Substitutions in a nanobody against the BRCT domain of DNA ligase 1

The target was the BRCT domain of DNA ligase 1 from Opitutus terrae.

Target sequence: NSGSALAGKTFVLTGTLPTLTRDEATAQIEAAGGKVSSGVSKKTSYVLAGEEAGSKLEKARALAVPVIDEAEFLRLLSGG

Starting nanobody, numbered sequentially rather than by an antibody scheme: EVQLVESGGGLVQPGGSLTLSCAASGFNSSNVIMAWYRQAPGKKRELVAYILNEHIIGRMKSVKGRFTISRDNAKNSVYLQMNSLRAEDTAVYYCAAELGPDRPTYWGQGTLVTVSS

Folding the sequences together gives this model.
Amino acid sequence: NSGSALAGKTFVLTGTLPTLTRDEATAQIEAAGGKVSSGVSKKTSYVLAGEEAGSKLEKARALAVPVIDEAEFLRLLSGG
Amino acid sequence: EVQLVESGGGLVQPGGSLTLSCAASGFNSSNVIMAWYRQAPGKKRELVAYILNEHIIGRMKSVKGRFTISRDNAKNSVYLQMNSLRAEDTAVYYCAAELGPDRPTYWGQGTLVTVSS
């Protein structure tokens, strides 16, 4: 369930999230079967963006990678 | 039907404590994200804390060390223990359930917490 909710999904983290540090977000993504990478590519599933997001947000736009906030991330984690 | 009923709000002095409760019905809360949000007058609703399981838990930075989210699966309920309350914690607190990526967020009615001397 939660251990596979993000299977096959790759995330790039940018900015400061409301409740999670980068390490905590990485741990939650990995616990749900996902991966975190340092750079945005066409293979990136989502950019998880907090406040003060920088150049990775611009690259996400250029590569048409979806940008989500922490609330949207929580919906992805939930296995209803 | 999905229902969330909050309780436990009230008036408390700075430095005091309150426990908020959220009773869920119409779904099994043990395998979904349960969250607390709050909204102060004139401000946007903000995420306070959430829980899915022992590995997937979060709290906003300003409440770490003061607020603890917990769950009682037998009662299908989630709790927010609030300690060391400050005036800036004054808000209506809402219980929320995230039932999946294609489902809406479900909200309770809210319970008012006022921190004032």

All structures and binding effects described here were computed, and none was measured.

The first variant carried L99G in the binder's CDR3, where Leu99 had only grazed target Ser78, Gly79 and Gly80. Computed binding was essentially unchanged, and the starting design remained the best so far. Gly99 lay loosely beside target Arg75 and Ser78, and binder Ile56 lost its packing against target Gln28. The leucine side chain probably contributed little.

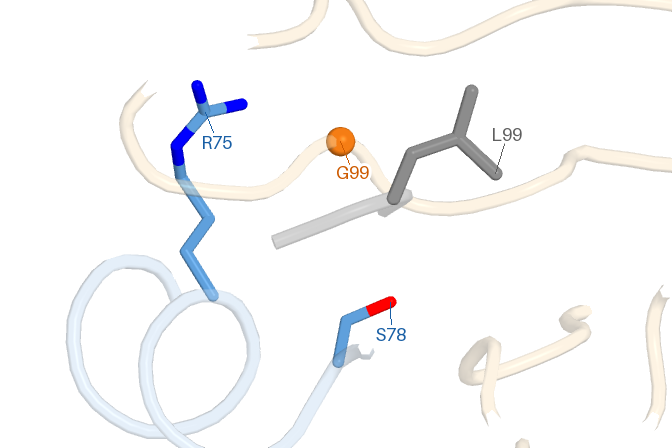
L99G beside target Arg75 and Ser78, with the old side chain in gray, the new residue in orange and target residues in blue. These views use one predicted model apiece and draw its polar contacts as dashes; some don't hold up in repeat predictions, and the text doesn't count them.

T105D replaced a CDR3 threonine that hydrogen-bonded to target Arg75. It was predicted to destabilize the complex and was dropped. The variant could not be placed reliably, so its contacts offered no explanation. Although aspartate can pair with arginine, the nearby opposite charge was evidently not enough.

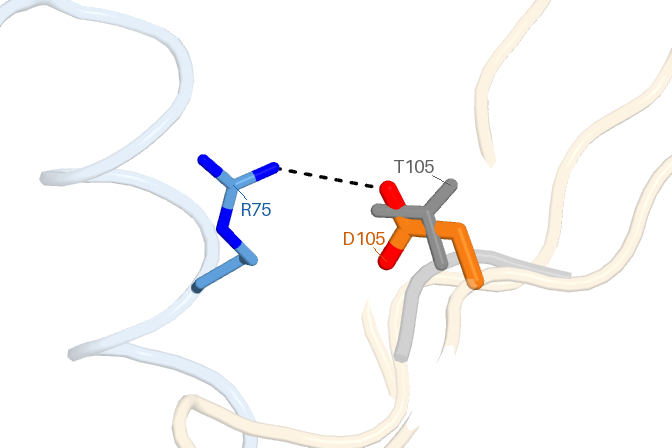
T105D shown with target Arg75.

H55Q/L99I changed His55 in CDR2, which brushed target Gln28, along with the loosely engaged Leu99. The prediction stayed about level, and neither substitution was kept. Gln55 had no steady target contact, while Ile99 made a backbone hydrogen bond to target Ser78 and rested against Gly80. These additions may have been offset elsewhere, since binder Asn53 lost its hydrogen bond to target Ser2 and binder Ile56 its packing against target Gln28.

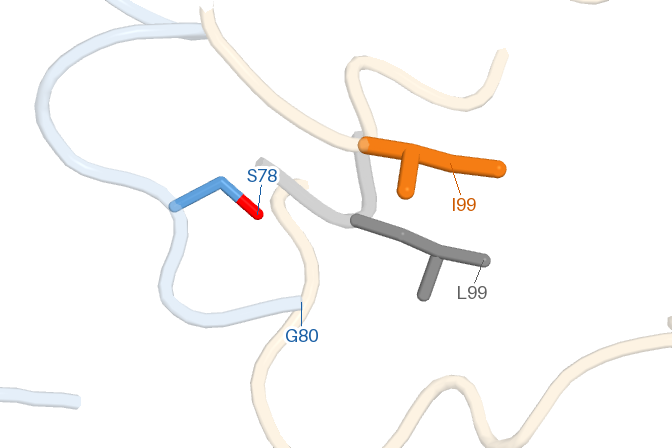
L99I shown with target Ser78 and Gly80.

In Y50D/G100N, the CDR2 substitution removed a tyrosine that lay against target Thr19 and Leu74 and hydrogen-bonded to Gln28. Gly100 in CDR3 had only skimmed target Arg75 and Ser78. Computed binding went down, and the pair was set aside. No dependable binding geometry emerged. Trading an aromatic ring for a short, charged group beside a leucine was a plausible cause, but the two substitutions were not separated.

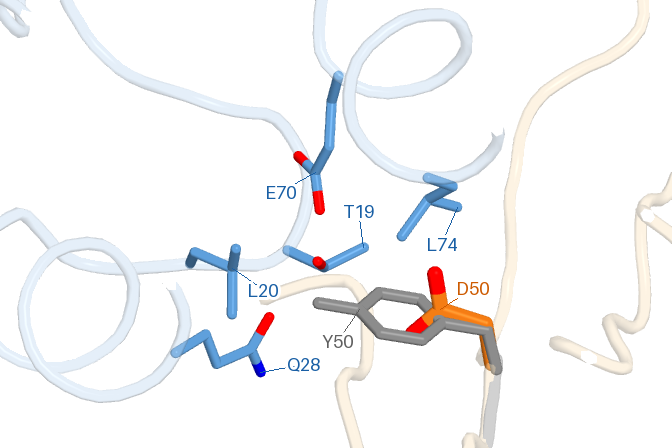
Y50D, laid onto the earlier design's pose, with target Thr19, Leu20, Gln28, Glu70 and Leu74.

P101E altered a CDR3 proline in light contact with target Arg75, Leu76 and Ser78. The result was a predicted loss, so Pro101 stayed. The variant's position on the target was uncertain. Proline restricts the backbone, and its hold on the loop may have mattered more than any attraction between glutamate and target Arg75.

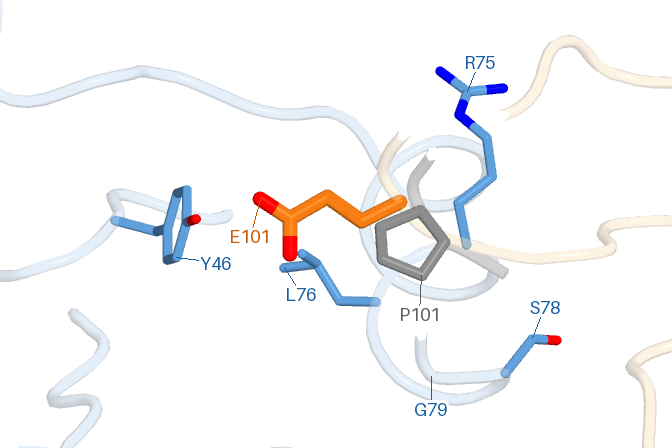
P101E shown with target Tyr46, Arg75, Leu76, Ser78 and Gly79.

I33V shortened a CDR1 isoleucine that sat against target Leu74 and Ser78 and made a backbone hydrogen bond to Ser78. It was predicted to stabilize the complex, and this variant became the best design so far. Val33 kept the hydrogen bond and nestled against target Leu74 and Leu77, while binder Ile56 gained contact with target Ala31. The smaller branched side chain may have let this particular design settle better against the hydrophobic face of the helix.

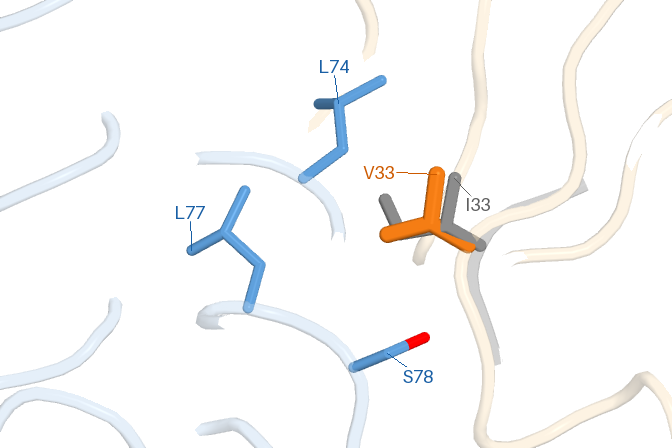
I33V shown with target Leu74, Leu77 and Ser78.

With Val33 in place, G58R/R59N changed adjacent CDR2 residues. Gly58 had lightly touched target Thr19, Leu20 and Gln28, and Arg59 had just reached Thr19. Computed binding fell sharply, and both substitutions were discarded. No reliable complex was obtained. Arginine may have been too bulky for the space at position 58, though the removal of binder Arg59 could also have contributed.

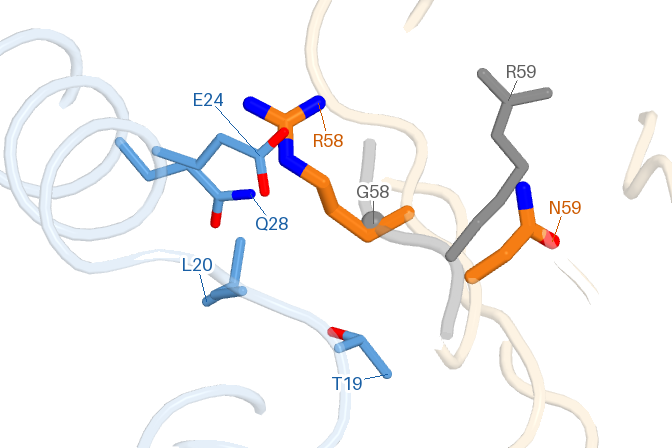
G58R/R59N shown with target Thr19, Leu20, Glu24 and Gln28.

G100W put a large aromatic side chain on the CDR3 glycine that skimmed target Arg75 and Ser78. This brought a predicted loss and was not carried forward. Trp100 did lean against target Gly80, so the contacts alone did not explain the result. The loop may have depended on glycine's small size or backbone freedom.

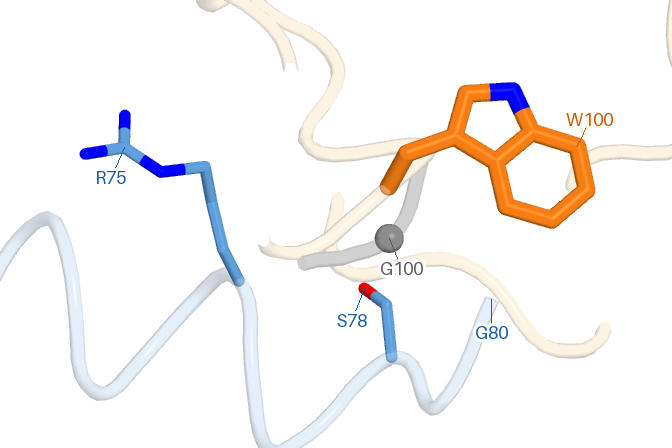
G100W shown with target Arg75, Ser78 and Gly80.

V32L/G58A enlarged Val32 in CDR1, which rested against target Gly80, and Gly58, which lay loosely by target Thr19, Leu20 and Gln28. Computed binding went up, and both substitutions joined Val33 in the best design so far. Ala58 packed against target Leu20, whereas Leu32 only brushed target Ser78 and Gly79. Binder Leu52 and Ile56 lost their packing against target Leu77 and Ala31, respectively. A methyl group filling a small hydrophobic gap was a reasonable explanation, but neither substitution was tested alone.

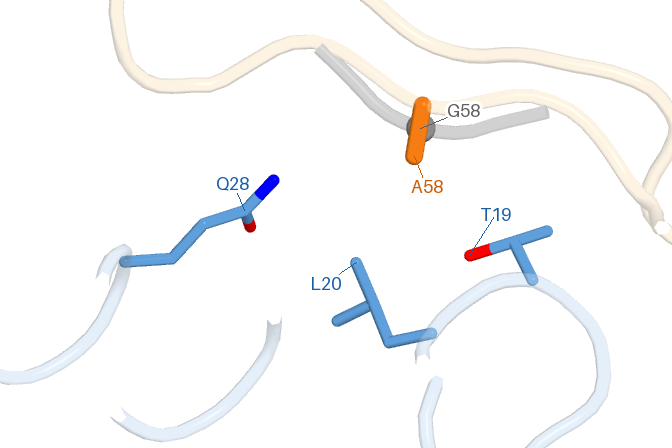
G58A shown with target Thr19, Leu20 and Gln28.

Y50W/G100E came next. In the best design so far, Tyr50 hydrogen-bonded to target Gln28 and lay against Gln28 and Leu74, while Gly100 remained in faint contact with target Arg75 and Ser78. The pair was predicted to destabilize the complex strongly and was rejected. Trp50 hydrogen-bonded to target Thr19 and Glu70 and contacted Thr19, Leu20, Gln28, Leu74 and Leu77. Glu100 scarcely reached target Arg75, and binder Lys44 gained a salt bridge with target Glu51. However, binder Ile56 lost its packing against target Leu77, and binder Ile57 its backbone hydrogen bond to target Gln28. The larger ring may have displaced the rest of CDR2, or the loss of Gly100 may have been responsible.

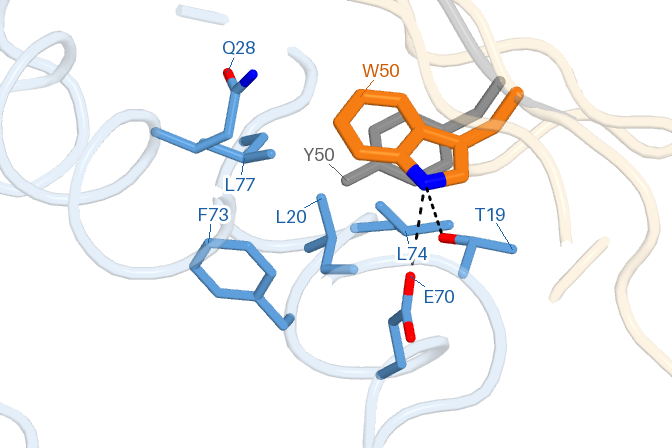
Y50W shown with target Thr19, Leu20, Gln28, Glu70, Phe73, Leu74 and Leu77.

G100W was then tried in the design containing Leu32 and Ala58, where the glycine still grazed target Arg75 and Ser78. The predicted loss was large, and Gly100 was retained. This time the binder could not be positioned with confidence. Losses in both backgrounds suggested that the loop had little tolerance for bulk here.

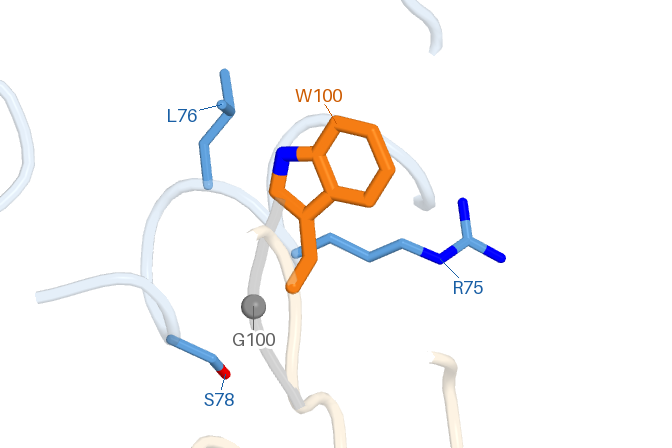
G100W shown with target Arg75, Leu76 and Ser78.

L32S placed a small polar residue in CDR1, where leucine had made marginal contact with target Ser78 and Gly79. Computed binding decreased, so Leu32 was kept. Ser32 only brushed target Ser78, and binder Val33 lost its packing against that residue. A hydrophobic side chain at position 32 may have supported the loop and helped to position its neighbor.

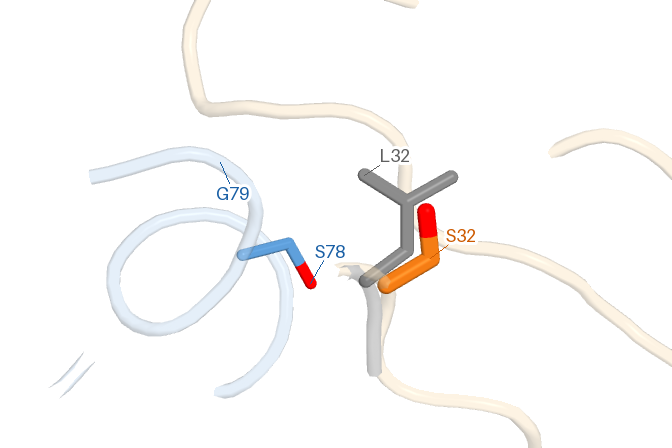
L32S shown with target Ser78 and Gly79.

I56F introduced an aromatic ring in CDR2, where isoleucine had packed against target Leu77. A predicted gain followed, making this the best design so far. Phe56 retained the contact with target Leu77 and also reached Ser2, Gln28, Ala31 and Ala32, although binder Tyr50 no longer packed against target Gln28. The broad ring probably covered the shallow surface formed by the two helical alanines better than isoleucine had.

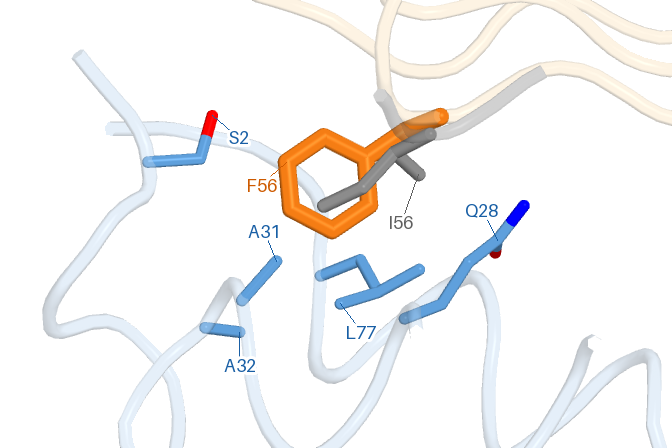
I56F shown with target Ser2, Gln28, Ala31, Ala32 and Leu77.

On the Phe56 design, E98P replaced a CDR3 glutamate that lay against target Leu74 and Arg75 and made a backbone hydrogen bond to Ser78. Computed binding hardly moved, and Glu98 stayed. Pro98 preserved all of those contacts. Binder Leu32 gained packing against target Ser78 and Gly79, and binder Arg103 a backbone hydrogen bond to target Arg75. In exchange, binder Pro101 lost its packing against target Leu76, and binder Thr105 its hydrogen bond to target Arg75. The negative charge at position 98 appeared dispensable in this background.

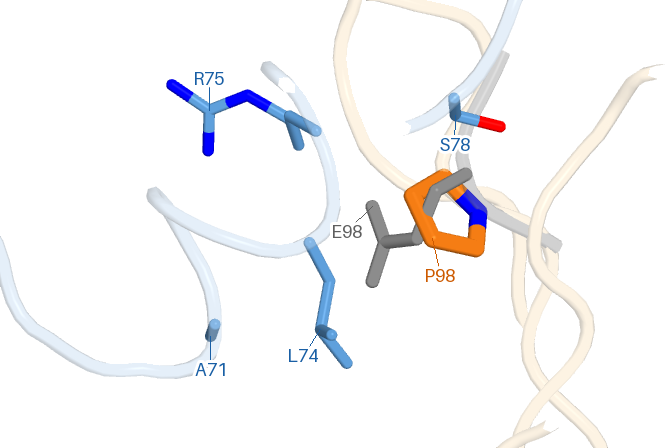
E98P shown with target Ala71, Leu74, Arg75 and Ser78.

L32A/F56P changed Leu32, loosely beside target Ser78 and Gly79, and Phe56, which spanned target Ser2, Gln28, Ala31, Ala32 and Leu77. It was predicted to destabilize the complex greatly and was not kept. The modelled arrangement was too uncertain for contacts to be assigned. Proline removed the aromatic surface and may have distorted CDR2, while alanine may have weakened the support for CDR1.

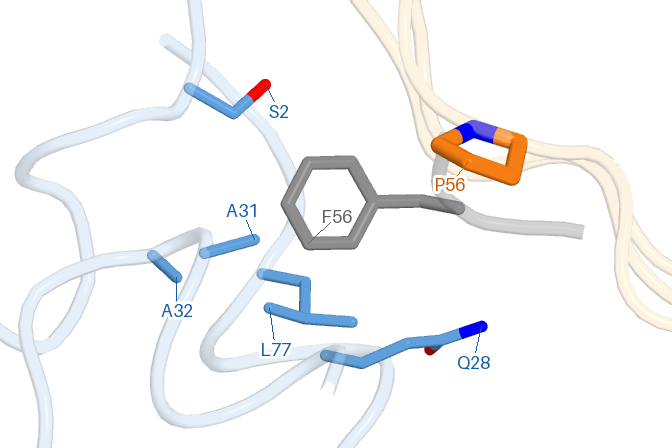
F56P, laid onto the earlier design's pose, with target Ser2, Gln28, Ala31, Ala32 and Leu77.

V33I restored the starting residue in CDR1, where valine contacted target Leu74, Leu77 and Ser78 and made a backbone hydrogen bond to Ser78. The predicted effect was neutral, and Val33 was retained. Ile33 made the same contacts. Valine's earlier advantage therefore seemed to depend on the surrounding residues, which had since changed at binder positions 32, 56 and 58.

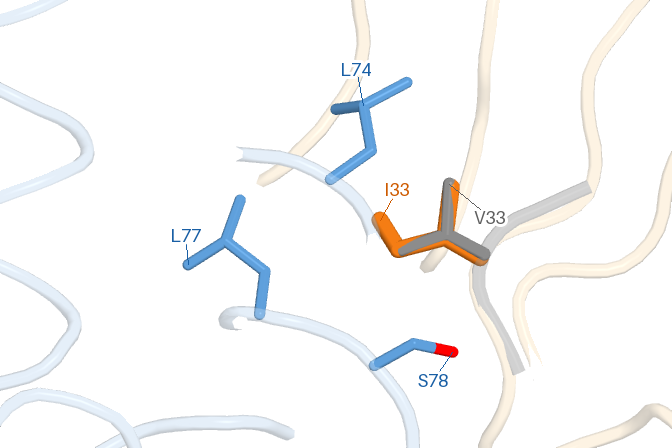
V33I shown with target Leu74, Leu77 and Ser78.

The best design overall carried V32L/I33V/I56F/G58A. It showed a large predicted gain over the start, and its interface was modelled with confidence.

Final sequence: EVQLVESGGGLVQPGGSLTLSCAASGFNSSNLVMAWYRQAPGKKRELVAYILNEHFIARMKSVKGRFTISRDNAKNSVYLQMNSLRAEDTAVYYCAAELGPDRPTYWGQGTLVTVSS

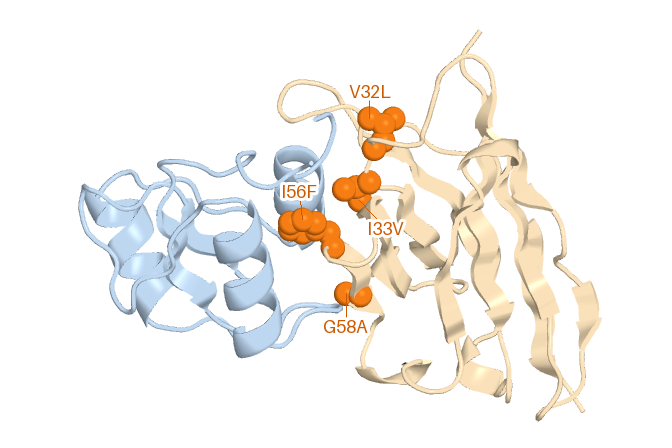
The whole final complex, with the target in pale blue, the binder in pale orange and the side chains that differ from the start as orange spheres.

Against this target, the predictions favored hydrophobic side chains sized to the surface around target Leu20, Ala31, Ala32, Leu74 and Leu77. On the binder, this meant phenylalanine at 56, valine or isoleucine at 33, and a small residue at 58, where alanine was favored together with leucine at 32. Tyr50 and framework Leu47 of the binder also covered target Leu74.

Polar contacts surrounded this patch in the final model. Target Gln28 hydrogen-bonded to binder Tyr50 and Ile57, the latter through a backbone bond. Further backbone hydrogen bonds linked binder positions 33 and 98 to target Ser78, and binder Asn31 to target Gly79. Binder Thr105 hydrogen-bonded to target Arg75, and binder Lys64 formed a salt bridge with target Glu24. Binder positions 31, 47, 57 and 64 were never varied, so their preferences remained untested, while 98 accepted proline and 99 accepted glycine or, alongside H55Q, isoleucine.

The predictions favored keeping Gly100 and Pro101 and avoiding serine at 32, tryptophan at 100, and acidic residues at 101 or 105, despite the nearby target Arg75. They also disfavored variants with aspartate or tryptophan at 50, proline at 56 or arginine at 58, although each of these was seen only with a second substitution.